Mutational analysis of a nanobody against a DUF596 protein

The target, a DUF596 domain-containing protein from Enterobacterales: MNIEHEFHELCDALKGRNLQVVWWATESFYHTFSERKECFFLILSRLLNEKKIYLAKHGILLNGTVDEQIARFRQVFPKSEDEMEDGFWFFDEGCPGGAVWLLEDGSLEWT

The starting binder, a nanobody (VHH): DVQLVESGGGLVQPGGSLRLSCAASESIVSKYAMAWYRQGPGEQRELVAVITRKGSLYYADSVKGRFTISRDNAKNMVYLLMSNLRPEDTAVYYCNRSEKSPWGQGTQVTVSS

Structure prediction before any mutation:
């Protein structure tokens, strides 16, 4: 599967969903943890750069550039599927942030 | 092959409280993140609350400040304390460690005057 070809449909399917669902979506493209991790960051980076989402923690938008925010995630990202717990890690206090969707009417949808 | 049995649901008036219980087969509550979900009439199942393996807590916006998830590792139990219930909280409630794991029967919560 080619994520670039399918990104528009992928973005529509992910709208309003939390990062656990984004992690699950990587299973459509790859099977190993390492490949899914890079797929996740491709999707996350693109959603952030295209201003589809912001990241927030405890009700506060993360500061820094997109690259800085991605680097914070990479630094603490689980090293195995066991630690990822099928995406429940994204709800853990150690996760830097969760998705906030910028909707077409300009409102925010907090996940 | 892990079995989860939800209980504690019932009929309650708006503003009331219930405590739901989730009895798990041996050893999973301390080993995994655990979550409560609900499915209202004609609706998709939605995530309500999570307690992570490390003890971090998450709540859906619709229940923040009203619901509390907890667990007792010694008893292998997960709980959902629901306060200030509203009619829109009416649903079948399920506990699970993953949406990909088999669902139990759930426990019905009905909030009606």
């Amino acid at each position: 599967m080619n994520i670039e070809h399918e990104f528009h449909e992928l973005c529509d399917a992910l709208k309003g969903r939390n990062l656990q669902v984004v992690w699950w979506a990587t299973e459509s493209f790859y099977h190993t943890f390492s490949e899914r991790k890079e797929c996740f960051f491709l999707i996350l980076s693109r959603l952030l750069n295209e201003k589809k989402i912001y990241l927030a923690k405890h009700g506060i938008l993360l500061n820094g550039t997109v690259d800085e925010q991605i680097a914070r995630f990479r630094q603490v990202f689980p090293k195995s599927e066991d630690e990822m717990e099928d995406g429940f890690w994204f709800f853990d206090e150690g996760c830097p942030g969760g998705a906030v969707w910028l909707l077409e009417d300009g409102s925010l949808e907090w996940t | 092959d892990v079995q989860l049995v939800e209980s504690g649901g019932g009929l309650v008036q708006p503003g009331g409280s219930l405590r739901l219980s989730c009895a798990a087969s041996e050893s999973i509550v301390s080993k995994y993140a655990m979550a409560w979900y609900r499915q209202g009439p004609g609706e998709q199942r939605e995530l309500v609350a999570v307690i992570t393996r490390k003890g971090s807590l998450y709540y859906a916006d619709s229940v923040k400040g009203r619901f509390t998830i907890s667990r007792d590792n010694a008893k292998n139990m997960v709980y959902l304390l629901m306060s200030n219930l509203r009619p829109e909280d009416t649903a079948v409630y399920y506990c699970n460690r993953s949406e990909k794991s088999p669902w139990g029967q759930g426990t019905q919560v009905t909030v009606s005057s």

Numbering runs sequentially along each chain, not by an antibody scheme. All structures and outcomes were predicted by computer, and none was measured.

The target site combined the aromatic residues W24, F88 and F91 with several acidic side chains. Binder A33, A35, L47, V50 and Y58 together covered the two phenylalanines. In CDR2, T52 and S56 hydrogen-bonded to target D92, while R53 formed salt bridges with target D82 and E85. In CDR3, S98 hydrogen-bonded to target D86, E99 and K100 lay against target W24, and K100 paired with target E27 and D86. Each step mutated the working design, meaning the best binder up to that point.

1. R53→K + Y58→L made the binder far less likely to bind, by the model. R53 had bridged target D82 and E85, and Y58 had rested on target F91. Lysine offers fewer hydrogen-bond donors and leucine lacks a ring, but the variant could not be placed reliably, leaving the cause unresolved.

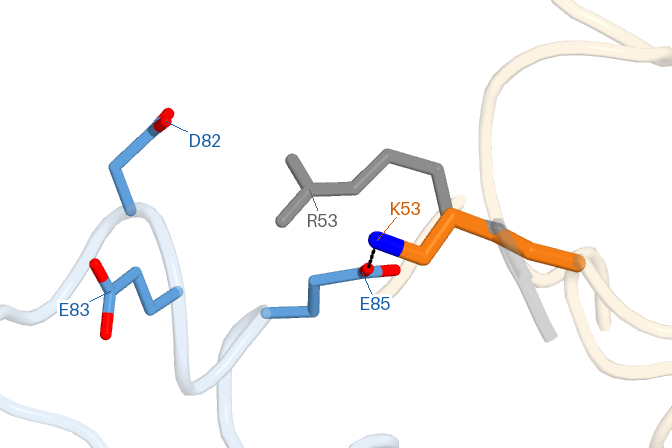
R53→K beside target D82, E83 and E85, with the old side chain gray, the new one orange and target residues blue. Dashes in these pictures mark polar contacts in a single prediction; a bond that most other predictions lack is treated as absent in the text.

2. With R53→K + K100→I, computed binding went down sharply, and no dependable complex emerged. Isoleucine could not replace the salt bridges from K100 to target E27 and D86, a plausible cost, although R53→K may also have contributed.

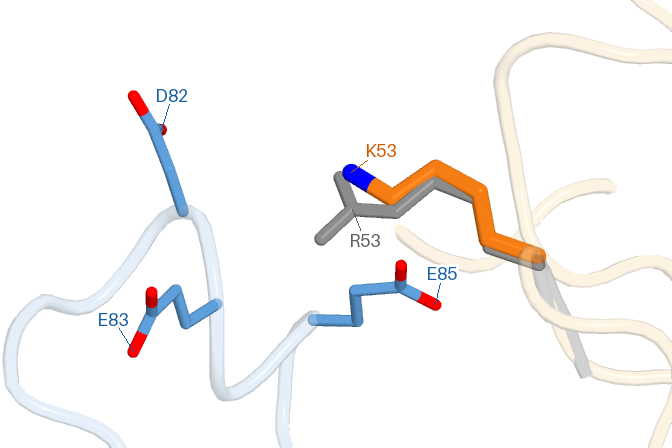
R53→K with target D82, E83 and E85.

3. R53→G left computed binding about level and was not adopted. The salt bridges to target D82 and E85 disappeared, and a backbone hydrogen bond to E85 formed at binder G53 as the one at binder A33 was lost. The arginine thus appeared dispensable, perhaps because a flexible glycine let the backbone compensate.

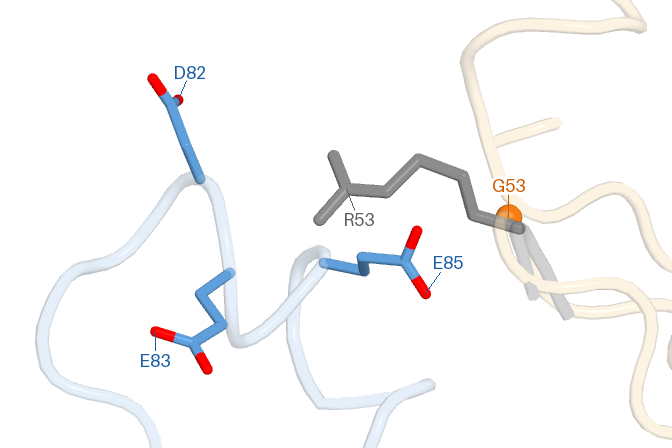
R53→G near target D82, E83 and E85.

4. S56→N + Y58→F was far inferior by the score. The hydrogen bonds from S56 to target D92 and the backbone of target E93 may not have suited a longer amide, while phenylalanine kept the ring that had met target F91 but lacked the hydroxyl. Without a trustworthy structure, neither explanation could be checked.

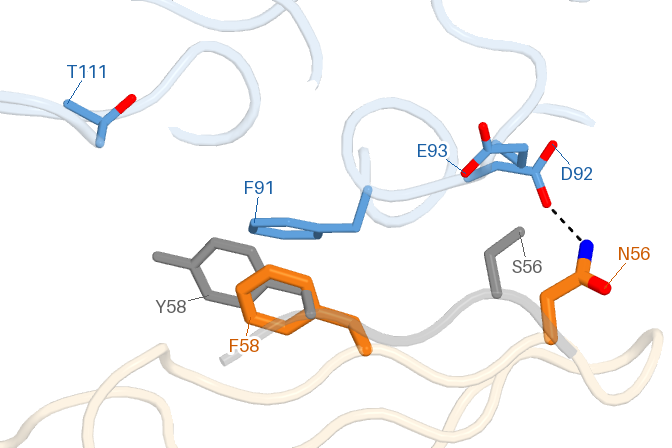
S56→N + Y58→F with target F91, D92, E93 and T111.

5. After T52→S + S56→L, the modelled interaction became much weaker and the binding geometry uncertain. Both original residues had hydrogen-bonded to target D92. Leucine cannot do so through its side chain, and may have left that carboxylate facing a nonpolar group.

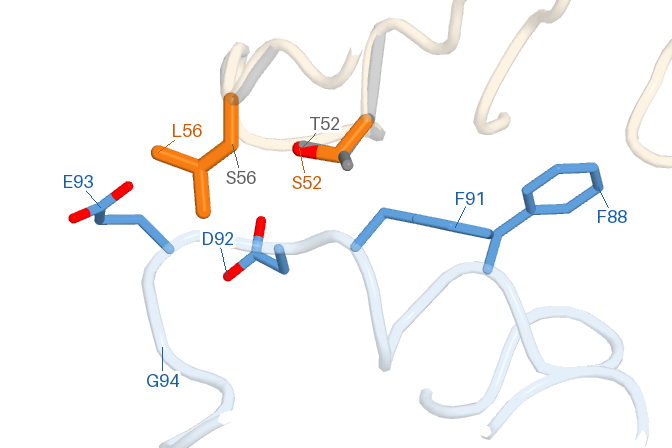
T52→S + S56→L, laid onto the earlier pose, with target F88, F91, D92 and E93.

6. T52→S alone lowered computed binding. Threonine had contacted target F91 and hydrogen-bonded to target D92, whereas serine only grazed target E85. The binder shifted, losing the contact of V50 with target F91 and the bonds from A33 and R53 to target E85. The threonine methyl group therefore seemed to help seat CDR2.

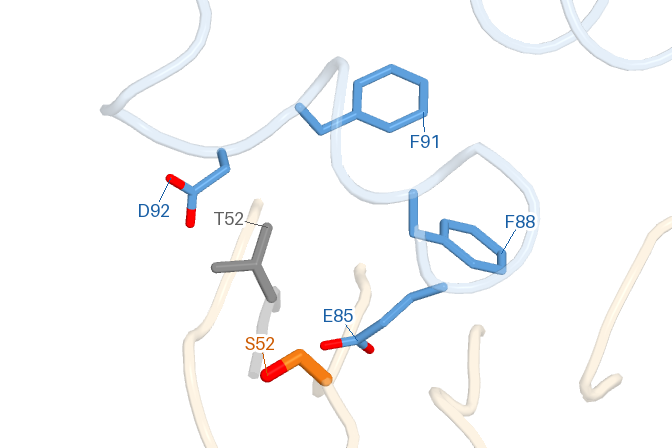
T52→S among target E85, F88, F91 and D92.

7. K100→R strengthened the modelled interaction and entered the working design. Like lysine, arginine lay against target W24 and formed salt bridges with target E27 and D86. Its flat guanidinium group, which donates hydrogen bonds in several directions, probably suited an indole flanked by carboxylates better.

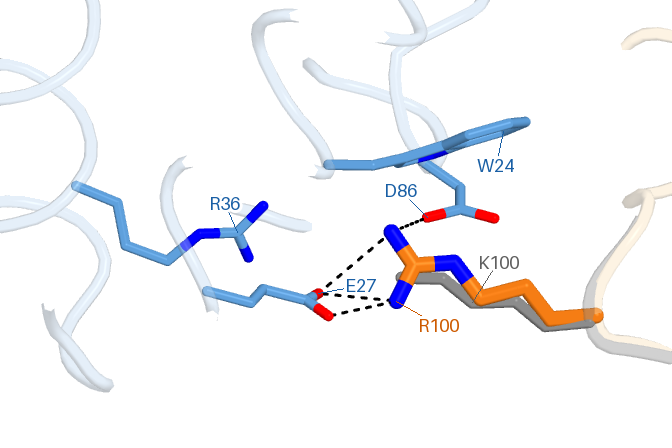
K100→R with target W24, E27, R36 and D86.

8. R97→V was inferior by the score, so arginine stayed. Both residues made only marginal contact with target F88, and the contacts did not explain the decline.

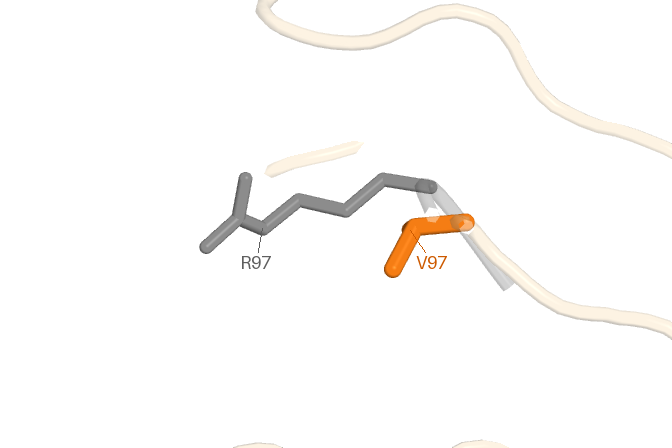
R97→V, with no target residue close enough to be drawn.

9. S56→L + E99→W sent computed binding down steeply and gave no credible placement. Leucine removed the hydroxyl that had bonded to target D92, and tryptophan may have been too large for the space where E99 had met target W24. Either could have been responsible.

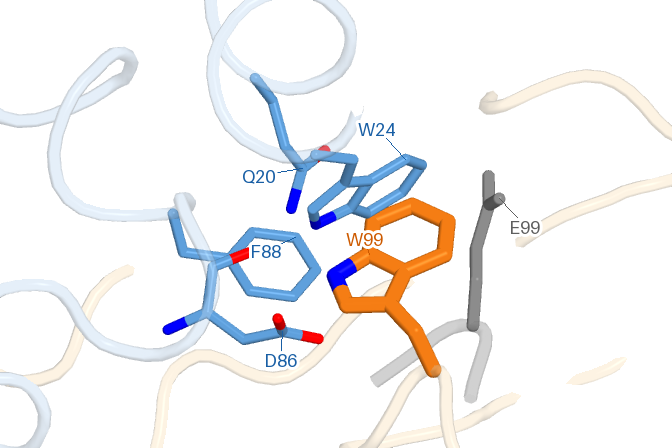
E99→W, laid onto the earlier pose, with target Q20, W24, D86 and F88.

10. R100→W left the binder much less likely to bind, by the model, which found no convincing arrangement for it. Tryptophan could in principle stack on target W24, but could not form the arginine's salt bridges to target E27 and D86. Aromatic surface was apparently no substitute for charge.

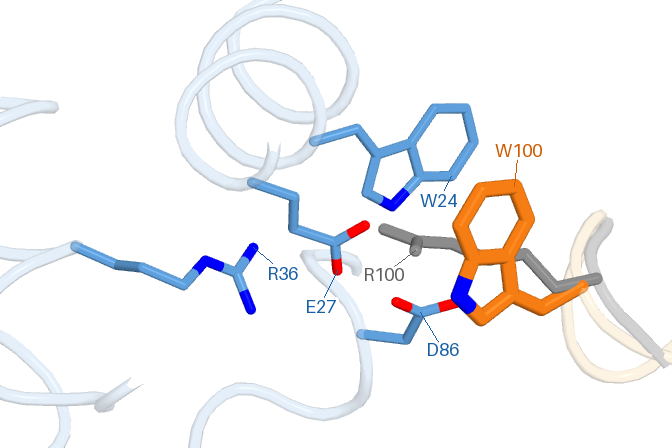
R100→W, laid onto the earlier pose, with target W24, E27, R36 and D86.

11. S98→D + E99→V greatly weakened the modelled interaction. The serine's hydrogen bond to target D86 gave way to two neighbouring negative charges. Valine still touched target W24, but binder R100 lost that contact, and binder Y58 lost one with target T111. Repulsion was a likely cause, though it was not isolated.

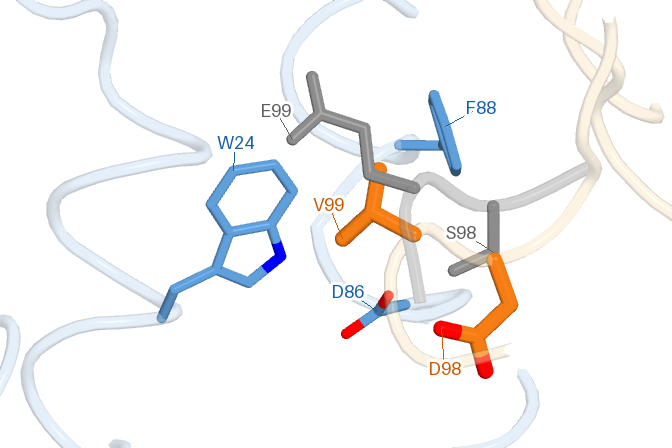
S98→D + E99→V beside target W24, D86 and F88.

12. A33→W + E99→W proved far inferior by the score. Alanine had fitted against target F88 and glutamate against target W24. Two bulky indoles may have crowded these surfaces, but the predicted complex was too uncertain to show it.

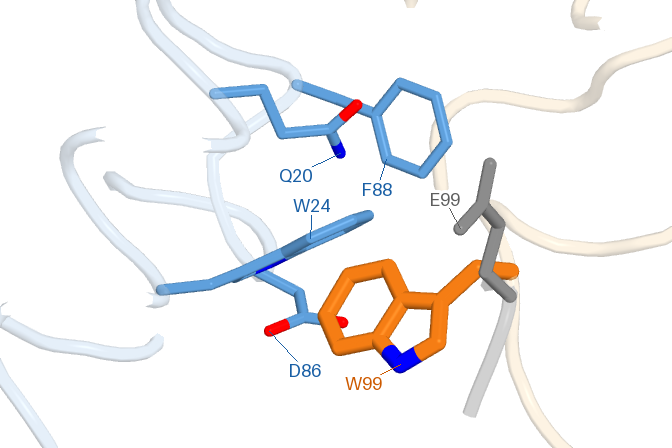
E99→W, superposed on the earlier pose, near target Q20, W24, D86 and F88.

13. With S56→D + E99→G, computed binding went up, and both mutations joined R100 in the working design. D56 kept the hydrogen bond to the backbone of target E93 and added packing against that residue, but traded the bond to target D92 for an adjacent like charge. G99 scarcely reached target W24, while binder Y32 gained contact with target E85. Removing a glutamate near an acidic surface may have helped, but the contacts gave no clear explanation and neither mutation was tested alone.

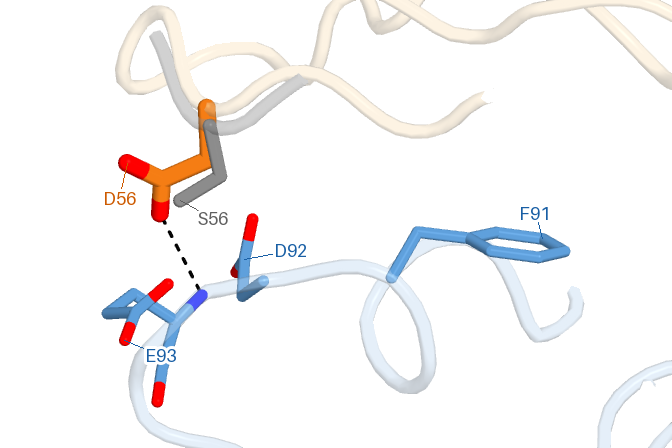
S56→D with target F91, D92 and E93.

14. D56→S + Y58→I made the modelled interaction much weaker, with no reliable structure. Serine had been tolerated at position 56 earlier, so suspicion fell on the branched isoleucine, which replaced a ring lying against target F91 and T111. The reversion, now in the presence of binder G99, could also have mattered.

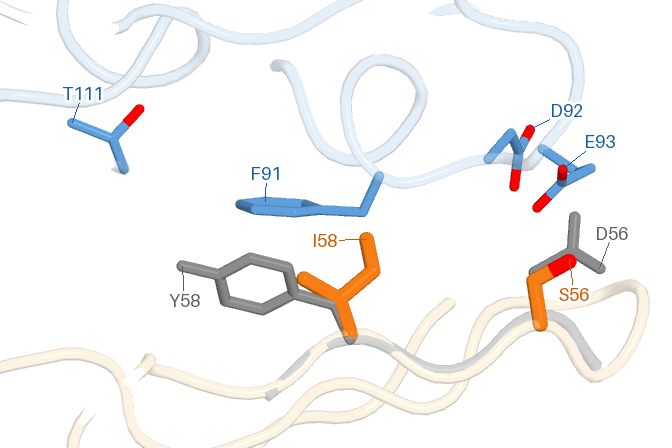
D56→S + Y58→I, laid onto the earlier pose, with target F91, D92, E93 and T111.

15. A33→S + Y58→H was superior by the score, and both were carried forward. S33 preserved alanine's contact with target F88 and its backbone bond to target E85, and added a side-chain hydrogen bond to the latter. H58 kept a ring on target F91 but no longer reached target T111, and binder Y32 withdrew from target E85. The added bond was a plausible source of the gain, although histidine may have shared in it.

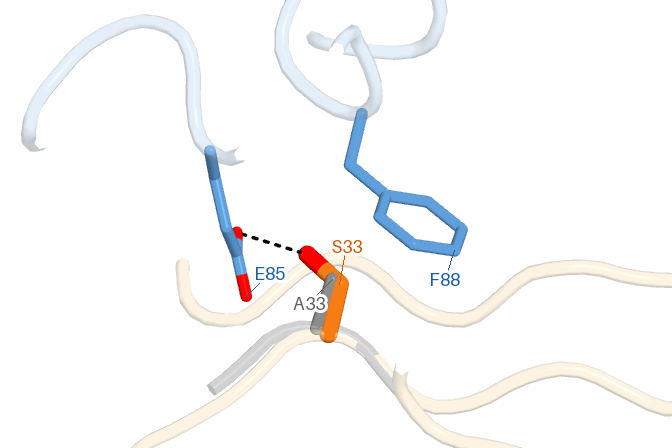
A33→S beside target E85 and F88.

16. R100→S brought a large drop in computed binding. Arginine, despite lying near the like-charged target R36, had engaged target W24, E27 and D86, of which serine only brushed D86. A new contact between binder S98 and target F88 did not compensate, again suggesting a need for a long, positive side chain.

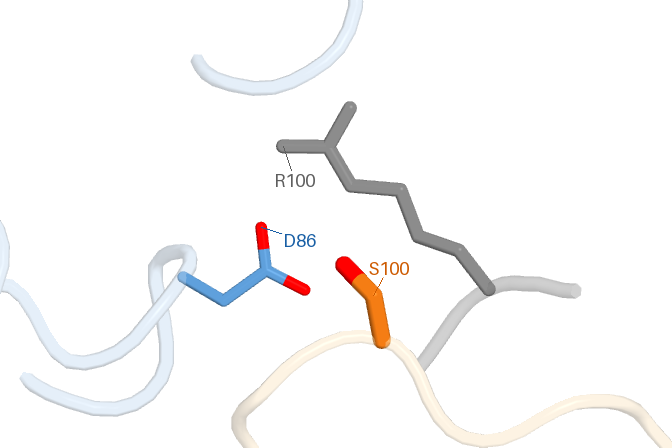
R100→S near target D86, with the old binder laid onto the new pose.

17. S33→Y + D56→R made binding far less likely, by the model, and was discarded. Tyrosine probably did not fit where serine had met target E85 and F88. Arginine might have complemented target D92 and E93 better than aspartate in charge, but no dependable geometry was obtained, and its own effect remained unknown.

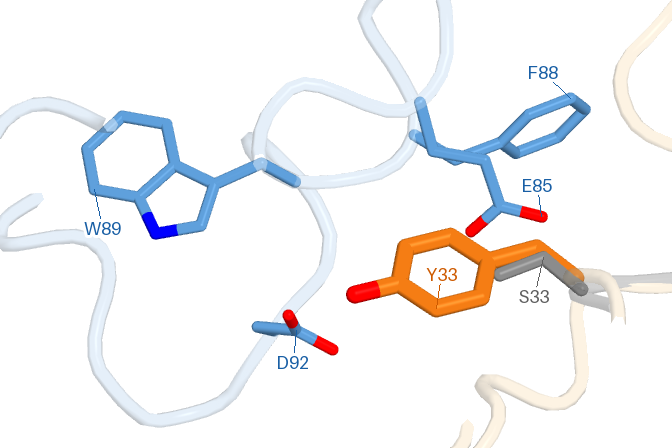
S33→Y, laid onto the earlier pose, with target E85, F88, W89 and D92.

The best design overall came from step 15 and carried A33→S + S56→D + Y58→H + E99→G + K100→R. It was far more likely to bind than the starting nanobody, by the model, and its confidently predicted interface also included a hydrogen bond from framework Q44 to target R17.

The final sequence: DVQLVESGGGLVQPGGSLRLSCAASESIVSKYSMAWYRQGPGEQRELVAVITRKGDLHYADSVKGRFTISRDNAKNMVYLLMSNLRPEDTAVYYCNRSGRSPWGQGTQVTVSS

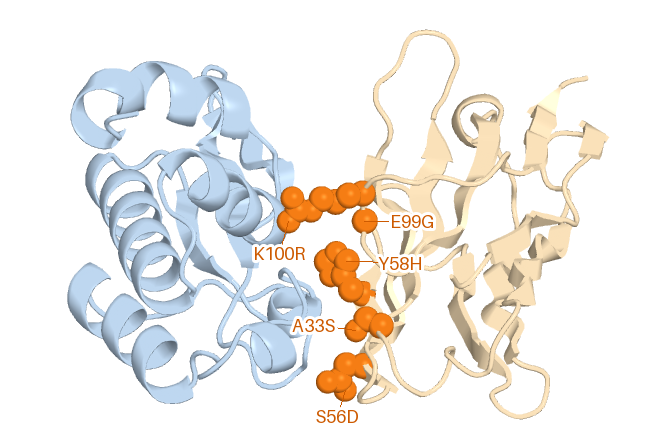
The whole final complex, with the target pale blue, the binder pale orange and side chains that differ from the start as orange spheres.

Taken together, the predictions favored a binder that covered the target's aromatic residues while bonding to the acids around them. Binder A35, L47 and V50 supplied nonpolar contact with target F88 and F91, though they were never varied. The clearest preferences, from single mutations, were threonine over serine at binder position 52, against target F91 and D92, and a long cation at 100, preferably arginine, against target W24, E27 and D86. Paired mutations pointed more tentatively to a small hydrogen-bonding residue at 33, a short polar one at 56, a polar ring such as histidine or tyrosine at 58, and glycine at 99. Binder R97 was better kept than changed to valine, whereas R53 could give way to glycine with little predicted change. The predictions disfavored variants with bulky aromatics at binder positions 33 or 99, aliphatic residues at 56 or 58, a negative charge at 98 beside target D86, or an uncharged residue at 100.